User: A phenylalanine on a helix of PERMA_0324, a UPF0145 protein from Persephonella marina, nestles among this nanobody's framework and loop residues. What surrounds it?

Target: MIITTTDFIEGKKIRDYKGVVSKEAVIGVNIIRDVFAKVRDIVGGRSAAYEKELTNARNQILEELKEEARNLGANAVIGINFSYEMYQSMLLVSVWGTAVVVE

Starting nanobody: QVQLVESGGGLVQPGGSLRLSCAASGFTFLSFILIIMGWFRQAPGQGLEAVAAILRQAGLAYYADSVKGRFTISRDNSKNTLYLQMNSLRAEDTAVYYCAAVEINFLSPDGLYDYWGQGTLVTVSS

Computed backbone of the complex, before any changes:
């Protein structure tokens, strides 16, 4: 399933608008410490463990967004956007977009 | 190109205060890029120590145990400037302080890049 930040997919027509899809993830304050302090421990590089944890969280929120769109009968999500808010000393990451059928 | 320029270092007596600034430029602010900014320090003959960090987008902050209650990190997003307010300074706070930034790209599997300033010297001495 294609997801994109743009309002269209080049070479395709939007045949149907299925609705708005959204997903949220909560990341604890410790991820900030762990990402930043790990940079300190490997000057000029990155920890595979921190990249793996962030990659897993990113993949989970994006796969959940696609599944919501698929359940609406869509084959693409356009106009995706992210926001970040502090909630009770945690980071709330939100993603949303428009589920569509393209052909 | 991302650039980070520290200022505000100097000589201060124990118990005194100092405010560091980090002017940032060259960031591309896209909704899928999360930015953590903060400070490291390095005393002579020592490794880098992470001091404090803050999320640009949400204001959530981290502090090393050695500085909790004495140092306050803040940012002014309208000026793209990071601050470190250092109170109750001690001789062991003497170090070169580096501003650093980490970009996290939520749409890319290779999504962590880090950027560093040149450092500013803080000396805490009688």
């Amino acid at each position: 399933m294609i997801i994109t930040t743009t309002d269209f997919i080049e070479g395709k027509k939007i045949r149907d608008y299925k609705g708005v899809v959204s997903k949220e993830a909560v990341i604890g304050v410790n991820i900030i410490r762990d990402v930043f302090a790990k940079v300190r421990d490997i000057v000029g590089g990155r920890s595979a463990a921190y990249e793996k944890e962030l990659t897993n969280a990113r993949n989970q929120i994006l796969e959940e967004l696609k599944e919501e769109a698929r359940n609406l009968g869509a084959n693409a999500v356009i106009g995706i956007n992210f926001s970040y808010e502090m909630y009770q000393s945690m980071l709330l990451v939100s993603v949303w977009g428009t589920a569509v059928v393209v052909e | 190109q991302v650039q980070l320029v520290e200022s505000g270092g100097g000589l201060v007596q124990p118990g005194g205060s100092l405010r560091l600034s980090c002017a940032a430029s060259g960031f591309t602010f896209l909704s899928f890029i999360l930015i953590i900014m903060g400070w490291f320090r390095q005393a002579p003959g020592q490794g880098l120590e992470a001091v404090a960090a803050i999320l640009r987008q949400a204001g959530l902050a981290y502090y090393a145990d050695s500085v909790k209650g004495r140092f306050t990190i803040s940012r002014d997003n309208s000026k793209n400037t990071l601050y470190l307010q250092m109170n109750s300074l001690r001789a062991e706070d003497t170090a070169v302080y580096y501003c650093a930034a980490v970009e996290i790209n939520f749409l890319s599997p290779d999504g962590l890049y880090d950027y560093w300033g040149q450092g500013t010297l803080v000396t805490v001495s009688s």

Advisor: That is target Phe36, part of a hydrophobic patch with Ile32, Val35 and Val39. The nanobody also covers a target strand bearing Phe82 and Tyr84. All structures and binding changes here come from computation, not experiment. Numbering is sequential along each chain, and each variant mutates the parent sequence, the best nanobody so far.

User: Estimate whether arginine in place of Phe106 improves, impairs or maintains binding.

Advisor: It likely impairs it greatly. In CDR3, Phe106 lies against target Arg58, Phe82, Tyr84 and Val93, whereas the variant has no reliable binding geometry. A positive charge probably suits neither the hydrophobic surface nor Arg58.

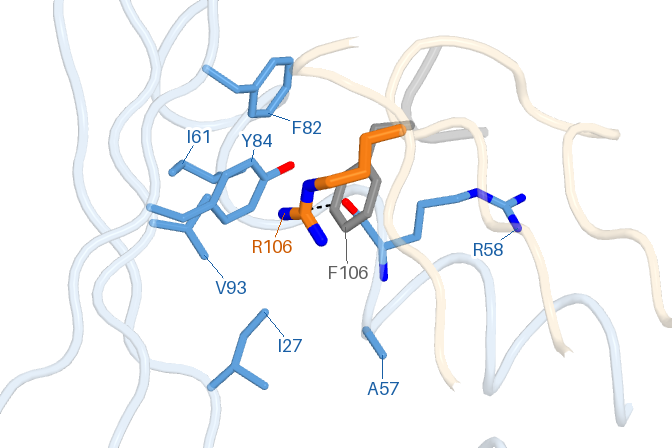
Arginine (new, orange) in place of Phe106 (old, gray), with target Arg58, Phe82 and Tyr84 (blue). Dashes in these pictures mark polar contacts in a single prediction; the description keeps to bonds found in a majority of the models.

User: In which direction does glutamate in place of Tyr62 push binding?

Advisor: Predicted binding stays about level. This CDR2 position trades target Arg33 for Ile32, forming no salt bridge, so the ring seems dispensable.

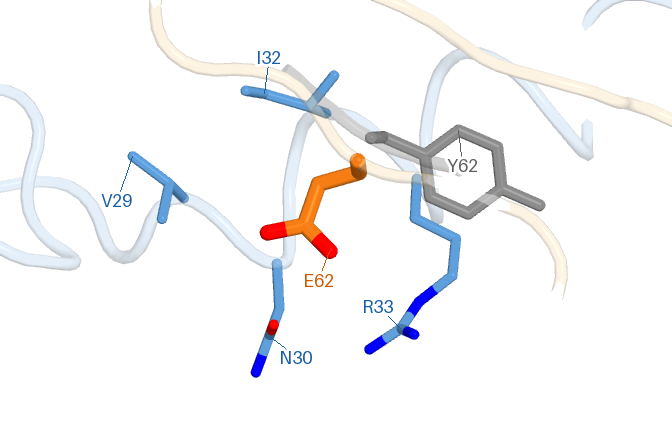
Glutamate in place of Tyr62, near target Ile32 and Arg33.

User: With tryptophans in place of Ser31, Val102 and Tyr113, would the nanobody lose grip?

Advisor: Yes, its predicted grip loosens sharply. Ser31 hydrogen-bonds to the target strand, Val102 meets target Phe36, and Tyr113 grazes target Arg46. The variant has no dependable placement, perhaps through crowding, though no single mutation can be blamed.

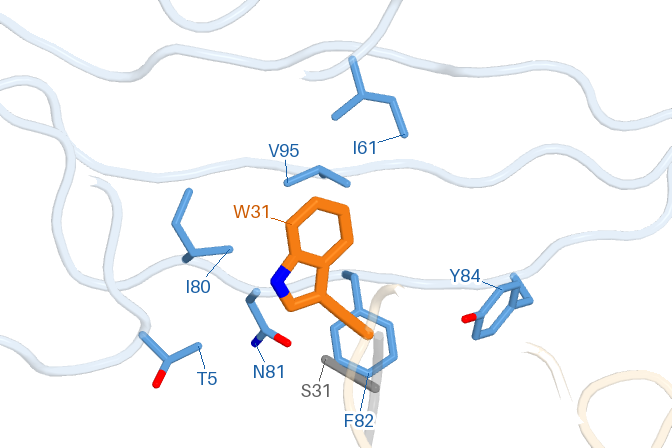
Tryptophan in place of Ser31, near target Asn81, Phe82 and Tyr84.

User: Isoleucine in place of Ser31 would impair recognition. True?

Advisor: True, as modelled. This CDR1 serine hydrogen-bonds to target Asn81 and the Phe82 backbone. Isoleucine touches both residues and keeps a backbone bond to target Tyr84, but lacks the hydroxyl, which probably explains the loss.

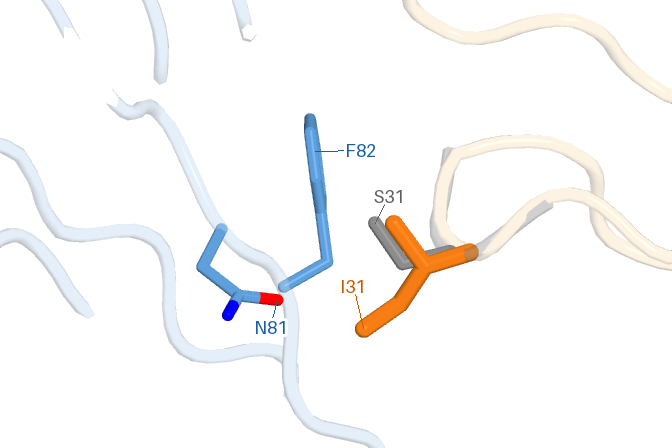
Isoleucine in place of Ser31, beside target Asn81 and Phe82.

User: What is your estimate for glutamate in place of Phe32, aspartate in place of Tyr62 and isoleucine in place of Leu107?

Advisor: Binding is likely maintained. Position 32 loses target Thr5, while it and position 107 stay on target Phe82. Asp62 forms a salt bridge with target Arg33, but binder Lys68 also nears that arginine, possibly offsetting the attraction.

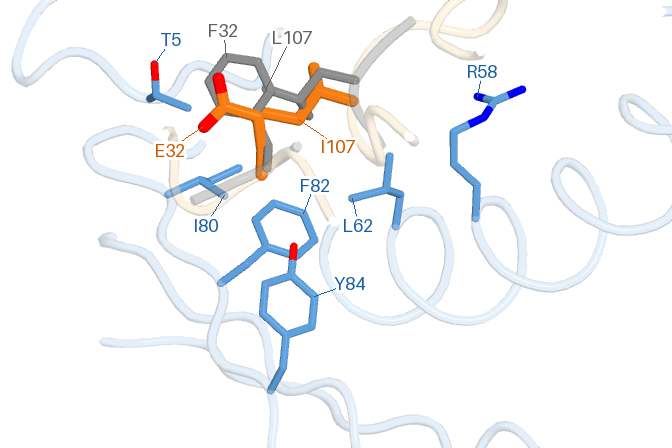
Isoleucine in place of Leu107 and glutamate in place of Phe32, around target Thr5 and Phe82.

User: Which way does glutamate in place of Phe32 push binding on its own?

Advisor: Upward, by prediction, and this becomes the parent sequence. In CDR1, Glu32 keeps target Phe82 and releases Thr5. Binder Val102, Phe106 and Leu107 gain target Val39, Ile27 and Leu62 respectively, so the benefit may lie in how CDR3 settles.

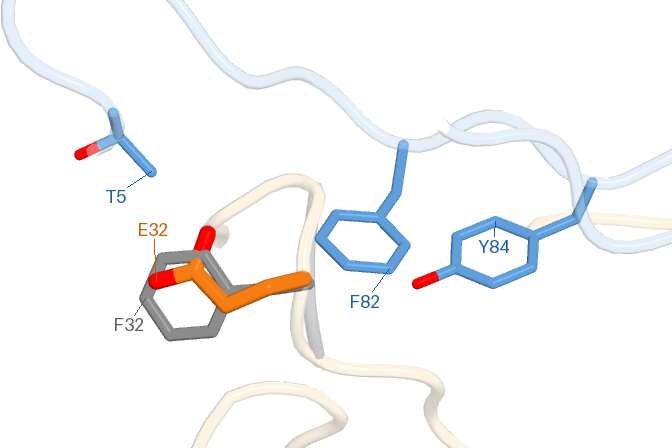
Glutamate in place of Phe32, near target Thr5 and Phe82.

User: Would serine in place of Tyr113 loosen the grip?

Advisor: Yes, a large loss is predicted, with no trustworthy bound arrangement. This CDR3 tyrosine has no steady target contact, so contacts do not explain the result.

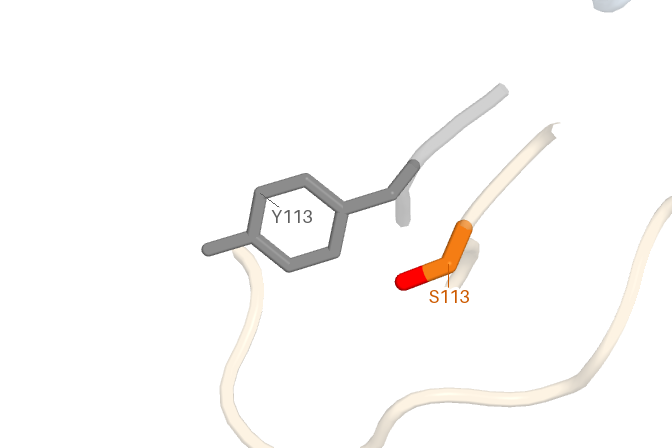
Serine in place of Tyr113, with no target residue close enough to draw.

User: Leucine in place of Gln57 would impair recognition. True?

Advisor: True, and severely in the prediction. Gln57 in CDR2 rests against target Tyr84, which leucine only brushes. The shorter, branched side chain may fit that ring poorly.

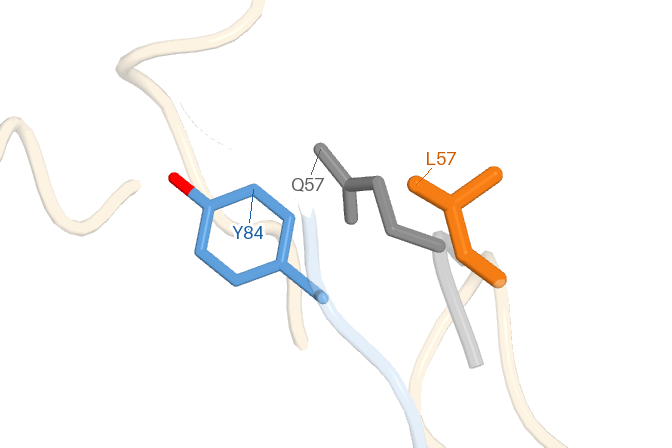
Leucine in place of Gln57, beside target Tyr84.

User: Does arginine in place of Ile36 improve, impair or maintain binding?

Advisor: It likely impairs it greatly. Ile36 in CDR1 sits against target Ile32 and Phe36, and the variant finds no convincing fit. Burying a charge on that nonpolar helix face is probably costly.

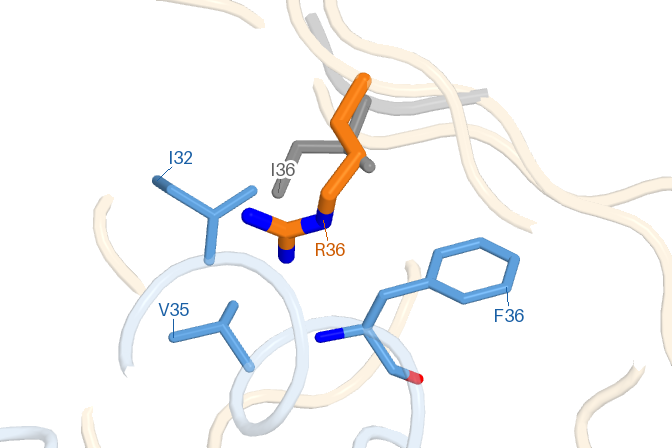
Arginine in place of Ile36, overlaid on the earlier pose near target Ile32, Val35 and Phe36.

User: Where does valine in place of Leu55 push binding?

Advisor: Upward, as computed, so it joins Glu32 in the parent sequence. Both CDR2 side chains touch target Ile32 and Leu91. Binder Phe40 gains target Arg40 and binder Ala58 gains target Tyr84, suggesting that the smaller residue allows closer seating.

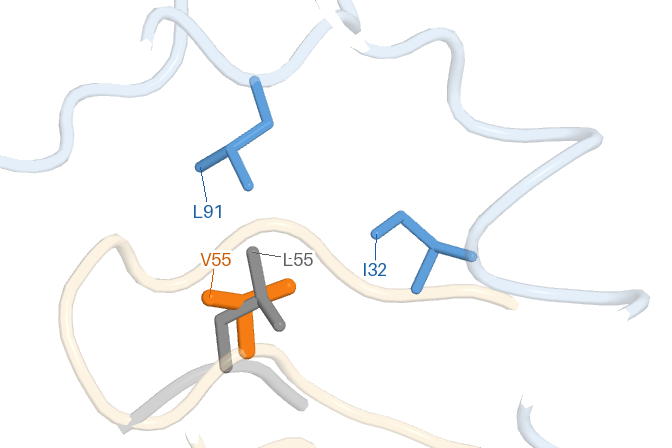
Valine in place of Leu55, near target Ile32 and Leu91.

User: With Val55 present, would serine in place of Tyr113 cost grip?

Advisor: Yes, the expected loss is again large. Tyr113 still lacks a steady target partner, yet the variant cannot be placed reliably. The ring might support the shape of CDR3.

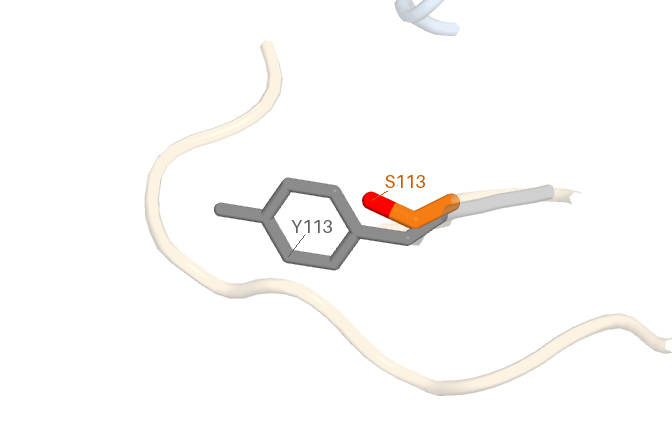
Serine in place of Tyr113, overlaid on the earlier pose with no target residue nearby.

User: Aspartate in place of Val102 would impair recognition. True?

Advisor: True, predicted recognition falls steeply. Val102 in CDR3 contacts target Val39, while aspartate only skims target Val35 and Arg46, and framework contacts with target Ala37 and Arg40 vanish. A carboxylate probably pays to shed water beside this hydrophobic helix.

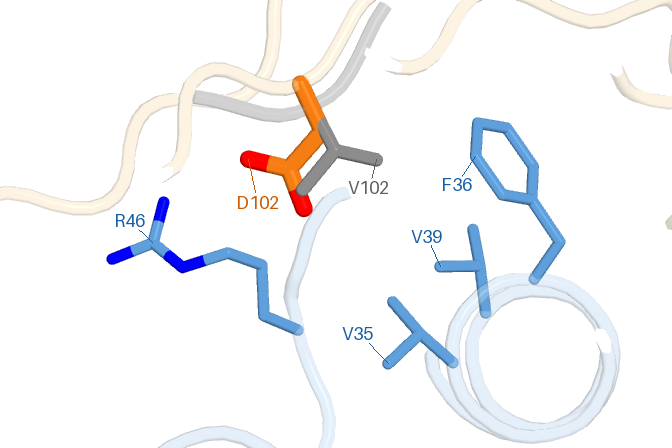
Aspartate in place of Val102, near target Val35, Val39 and Arg46.

User: Estimate the effect of alanine in place of Val102, lysine in place of Leu107 and phenylalanine in place of Leu112.

Advisor: Together they likely impair binding. Position 102 shifts from target Val39 to Phe36, and Phe112 gains target Val35, but Lys107 only grazes target Leu62 and Phe82, where leucine sat snugly. That lost packing may matter, although these CDR3 mutations are not separated.

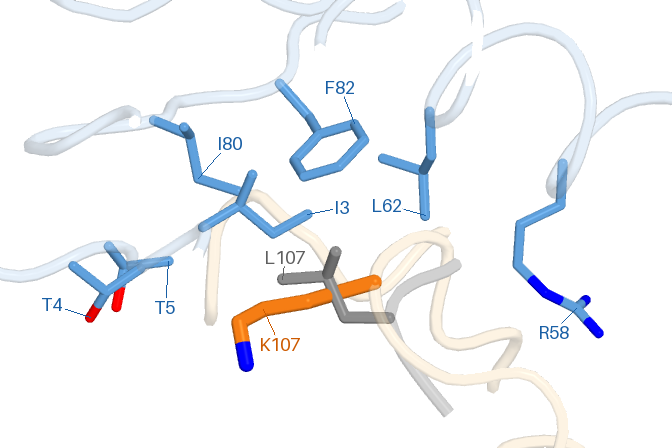
Lysine in place of Leu107, near target Leu62 and Phe82.

User: In which direction does tyrosine in place of Phe106 move binding?

Advisor: Downward, in the model. Tyrosine retains target Arg58, Phe82 and Val93 but loses Tyr84. Its hydroxyl may displace the ring in this largely nonpolar pocket.

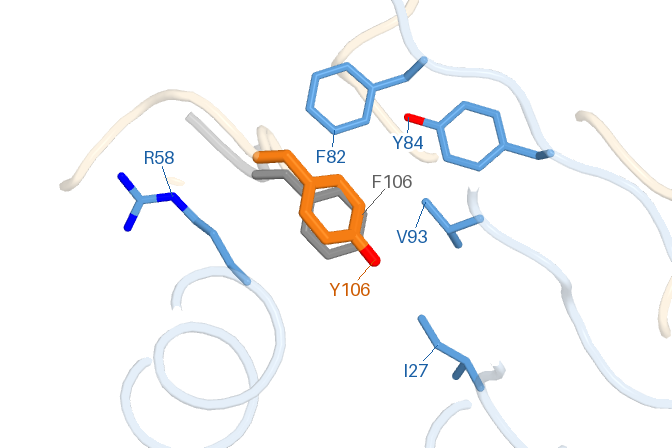
Tyrosine in place of Phe106, among target Arg58, Phe82 and Tyr84.

User: Would restoring phenylalanine in place of Glu32 loosen the grip?

Advisor: No, the predicted grip is about the same, and Glu32 stays. Phenylalanine regains target Thr5, while binder Phe106 loses a backbone hydrogen bond to target Arg58. Glutamate's earlier advantage seems to depend on the surrounding sequence.

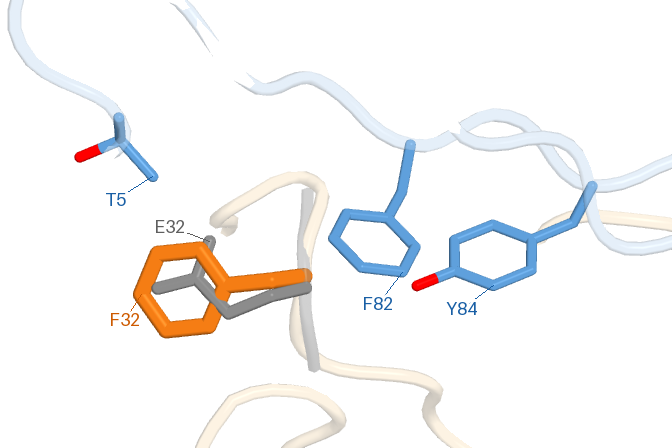
Phenylalanine in place of Glu32, near target Thr5 and Phe82.

User: Leucine in place of Phe106, aspartate in place of Ser108 and glycine in place of Asp114 would impair recognition. True?

Advisor: Not true; predicted recognition improves, and all three enter the parent sequence. Leu106 gives up packing against target Arg58 and Val93 but keeps Phe82, Tyr84 and the backbone bond to Arg58. Leu106 and Asp108 both gain backbone hydrogen bonds to target Tyr50, while Gly114 largely releases target Val39. CDR3 may be reseating, though no mutation earns the credit alone.

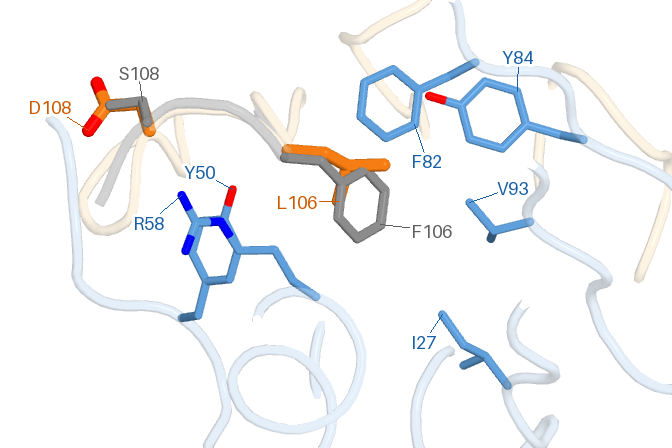
Leucine in place of Phe106 and aspartate in place of Ser108, near target Tyr50, Arg58 and Phe82.

User: Does isoleucine in place of Val102 improve, impair or maintain binding?

Advisor: It likely maintains it, so valine stays. Valine now only brushes target Val35 and Phe36. Isoleucine makes firmer contact with target Val35 and reaches Val39, without evident benefit.

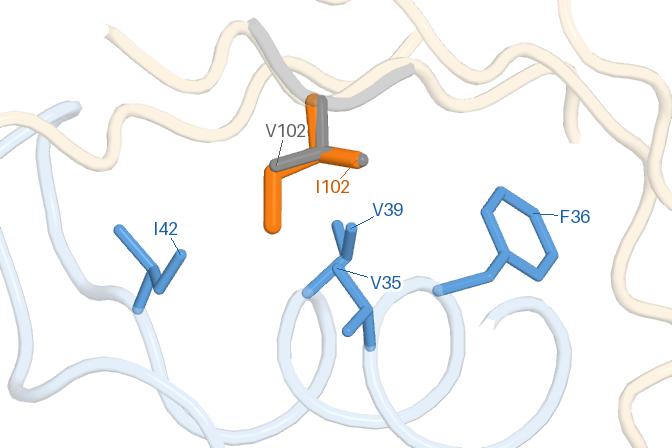
Isoleucine in place of Val102, near target Val35, Phe36 and Val39.

User: Which way does binding go with tryptophan in place of Leu34, phenylalanine in place of Val55 and tyrosine in place of Leu106?

Advisor: Far downward, by prediction. Trp34 in CDR1 trades target Leu91 for Ile27, and Phe55 adds target Tyr84. Tyr106 leans onto target Arg58 and Leu62, losing Tyr84 and the bond to Tyr50. The combined bulk may disturb the fit around Tyr84.

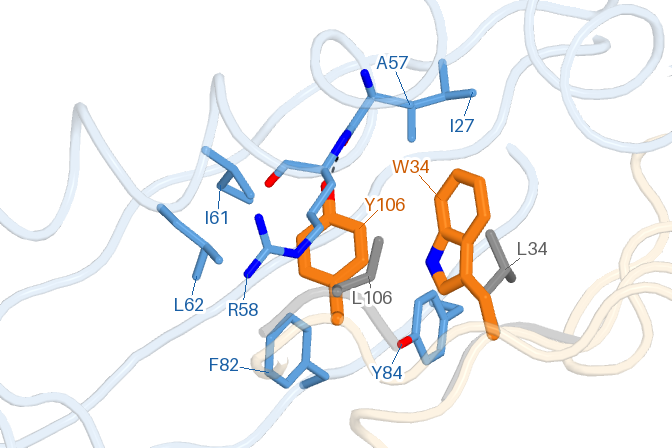
Tyrosine in place of Leu106 and tryptophan in place of Leu34, near target Ile27, Arg58 and Tyr84.

User: Would the nanobody lose grip with methionine in place of Gly38, isoleucine in place of Val102 and serine in place of Ile104?

Advisor: Yes, its modelled grip loosens greatly, leaving no credible placement. Gly38 lies just off target Phe36, and Ile104 rests on target Val35 and Tyr50. Since Ile102 alone is tolerated, crowding by methionine or lost packing with serine is plausible.

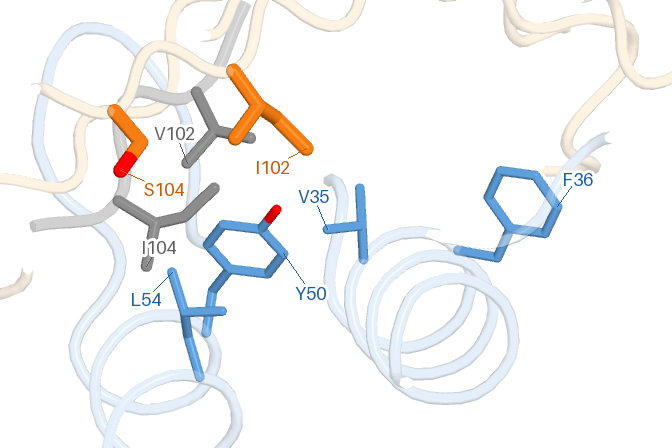
Serine in place of Ile104 and isoleucine in place of Val102, near target Val35, Phe36 and Tyr50.

User: Which design comes out best?

Advisor: The variant carrying Glu32, Val55, Leu106, Asp108 and Gly114. Its interface is confidently modelled, and its predicted binding is far better than the starting nanobody's.

Final sequence: QVQLVESGGGLVQPGGSLRLSCAASGFTFLSEILIIMGWFRQAPGQGLEAVAAIVRQAGLAYYADSVKGRFTISRDNSKNTLYLQMNSLRAEDTAVYYCAAVEINLLDPDGLYGYWGQGTLVTVSS

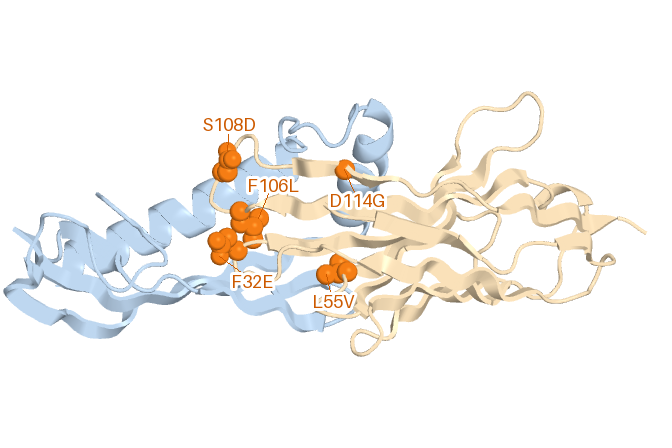
The final complex, with the target pale blue, the binder pale orange and side chains that differ from the start as orange spheres.

User: What does this target want from a binder?

Advisor: The predictions favor hydrophobic cover for the target's Phe36 helix, supplied by binder Ile36, Phe40, Ile104 and Trp116, with alanines around the ring and a compact valine at 55. Along the target's Phe82 and Tyr84 strand, they favor the binder's hydrogen-bonding Ser31, glutamine at 57 and nonpolar side chains at 34, 106 and 107. The best variant also ties CDR3 to target Tyr50 and Arg58 through backbone hydrogen bonds.

Binder positions 32 and 62 tolerate acidic residues. The predictions argue against arginine at 36 or 106, aspartate at 102, tyrosine at 106, several bulky additions at once, and serine in place of Tyr113, even where that tyrosine makes no steady contact.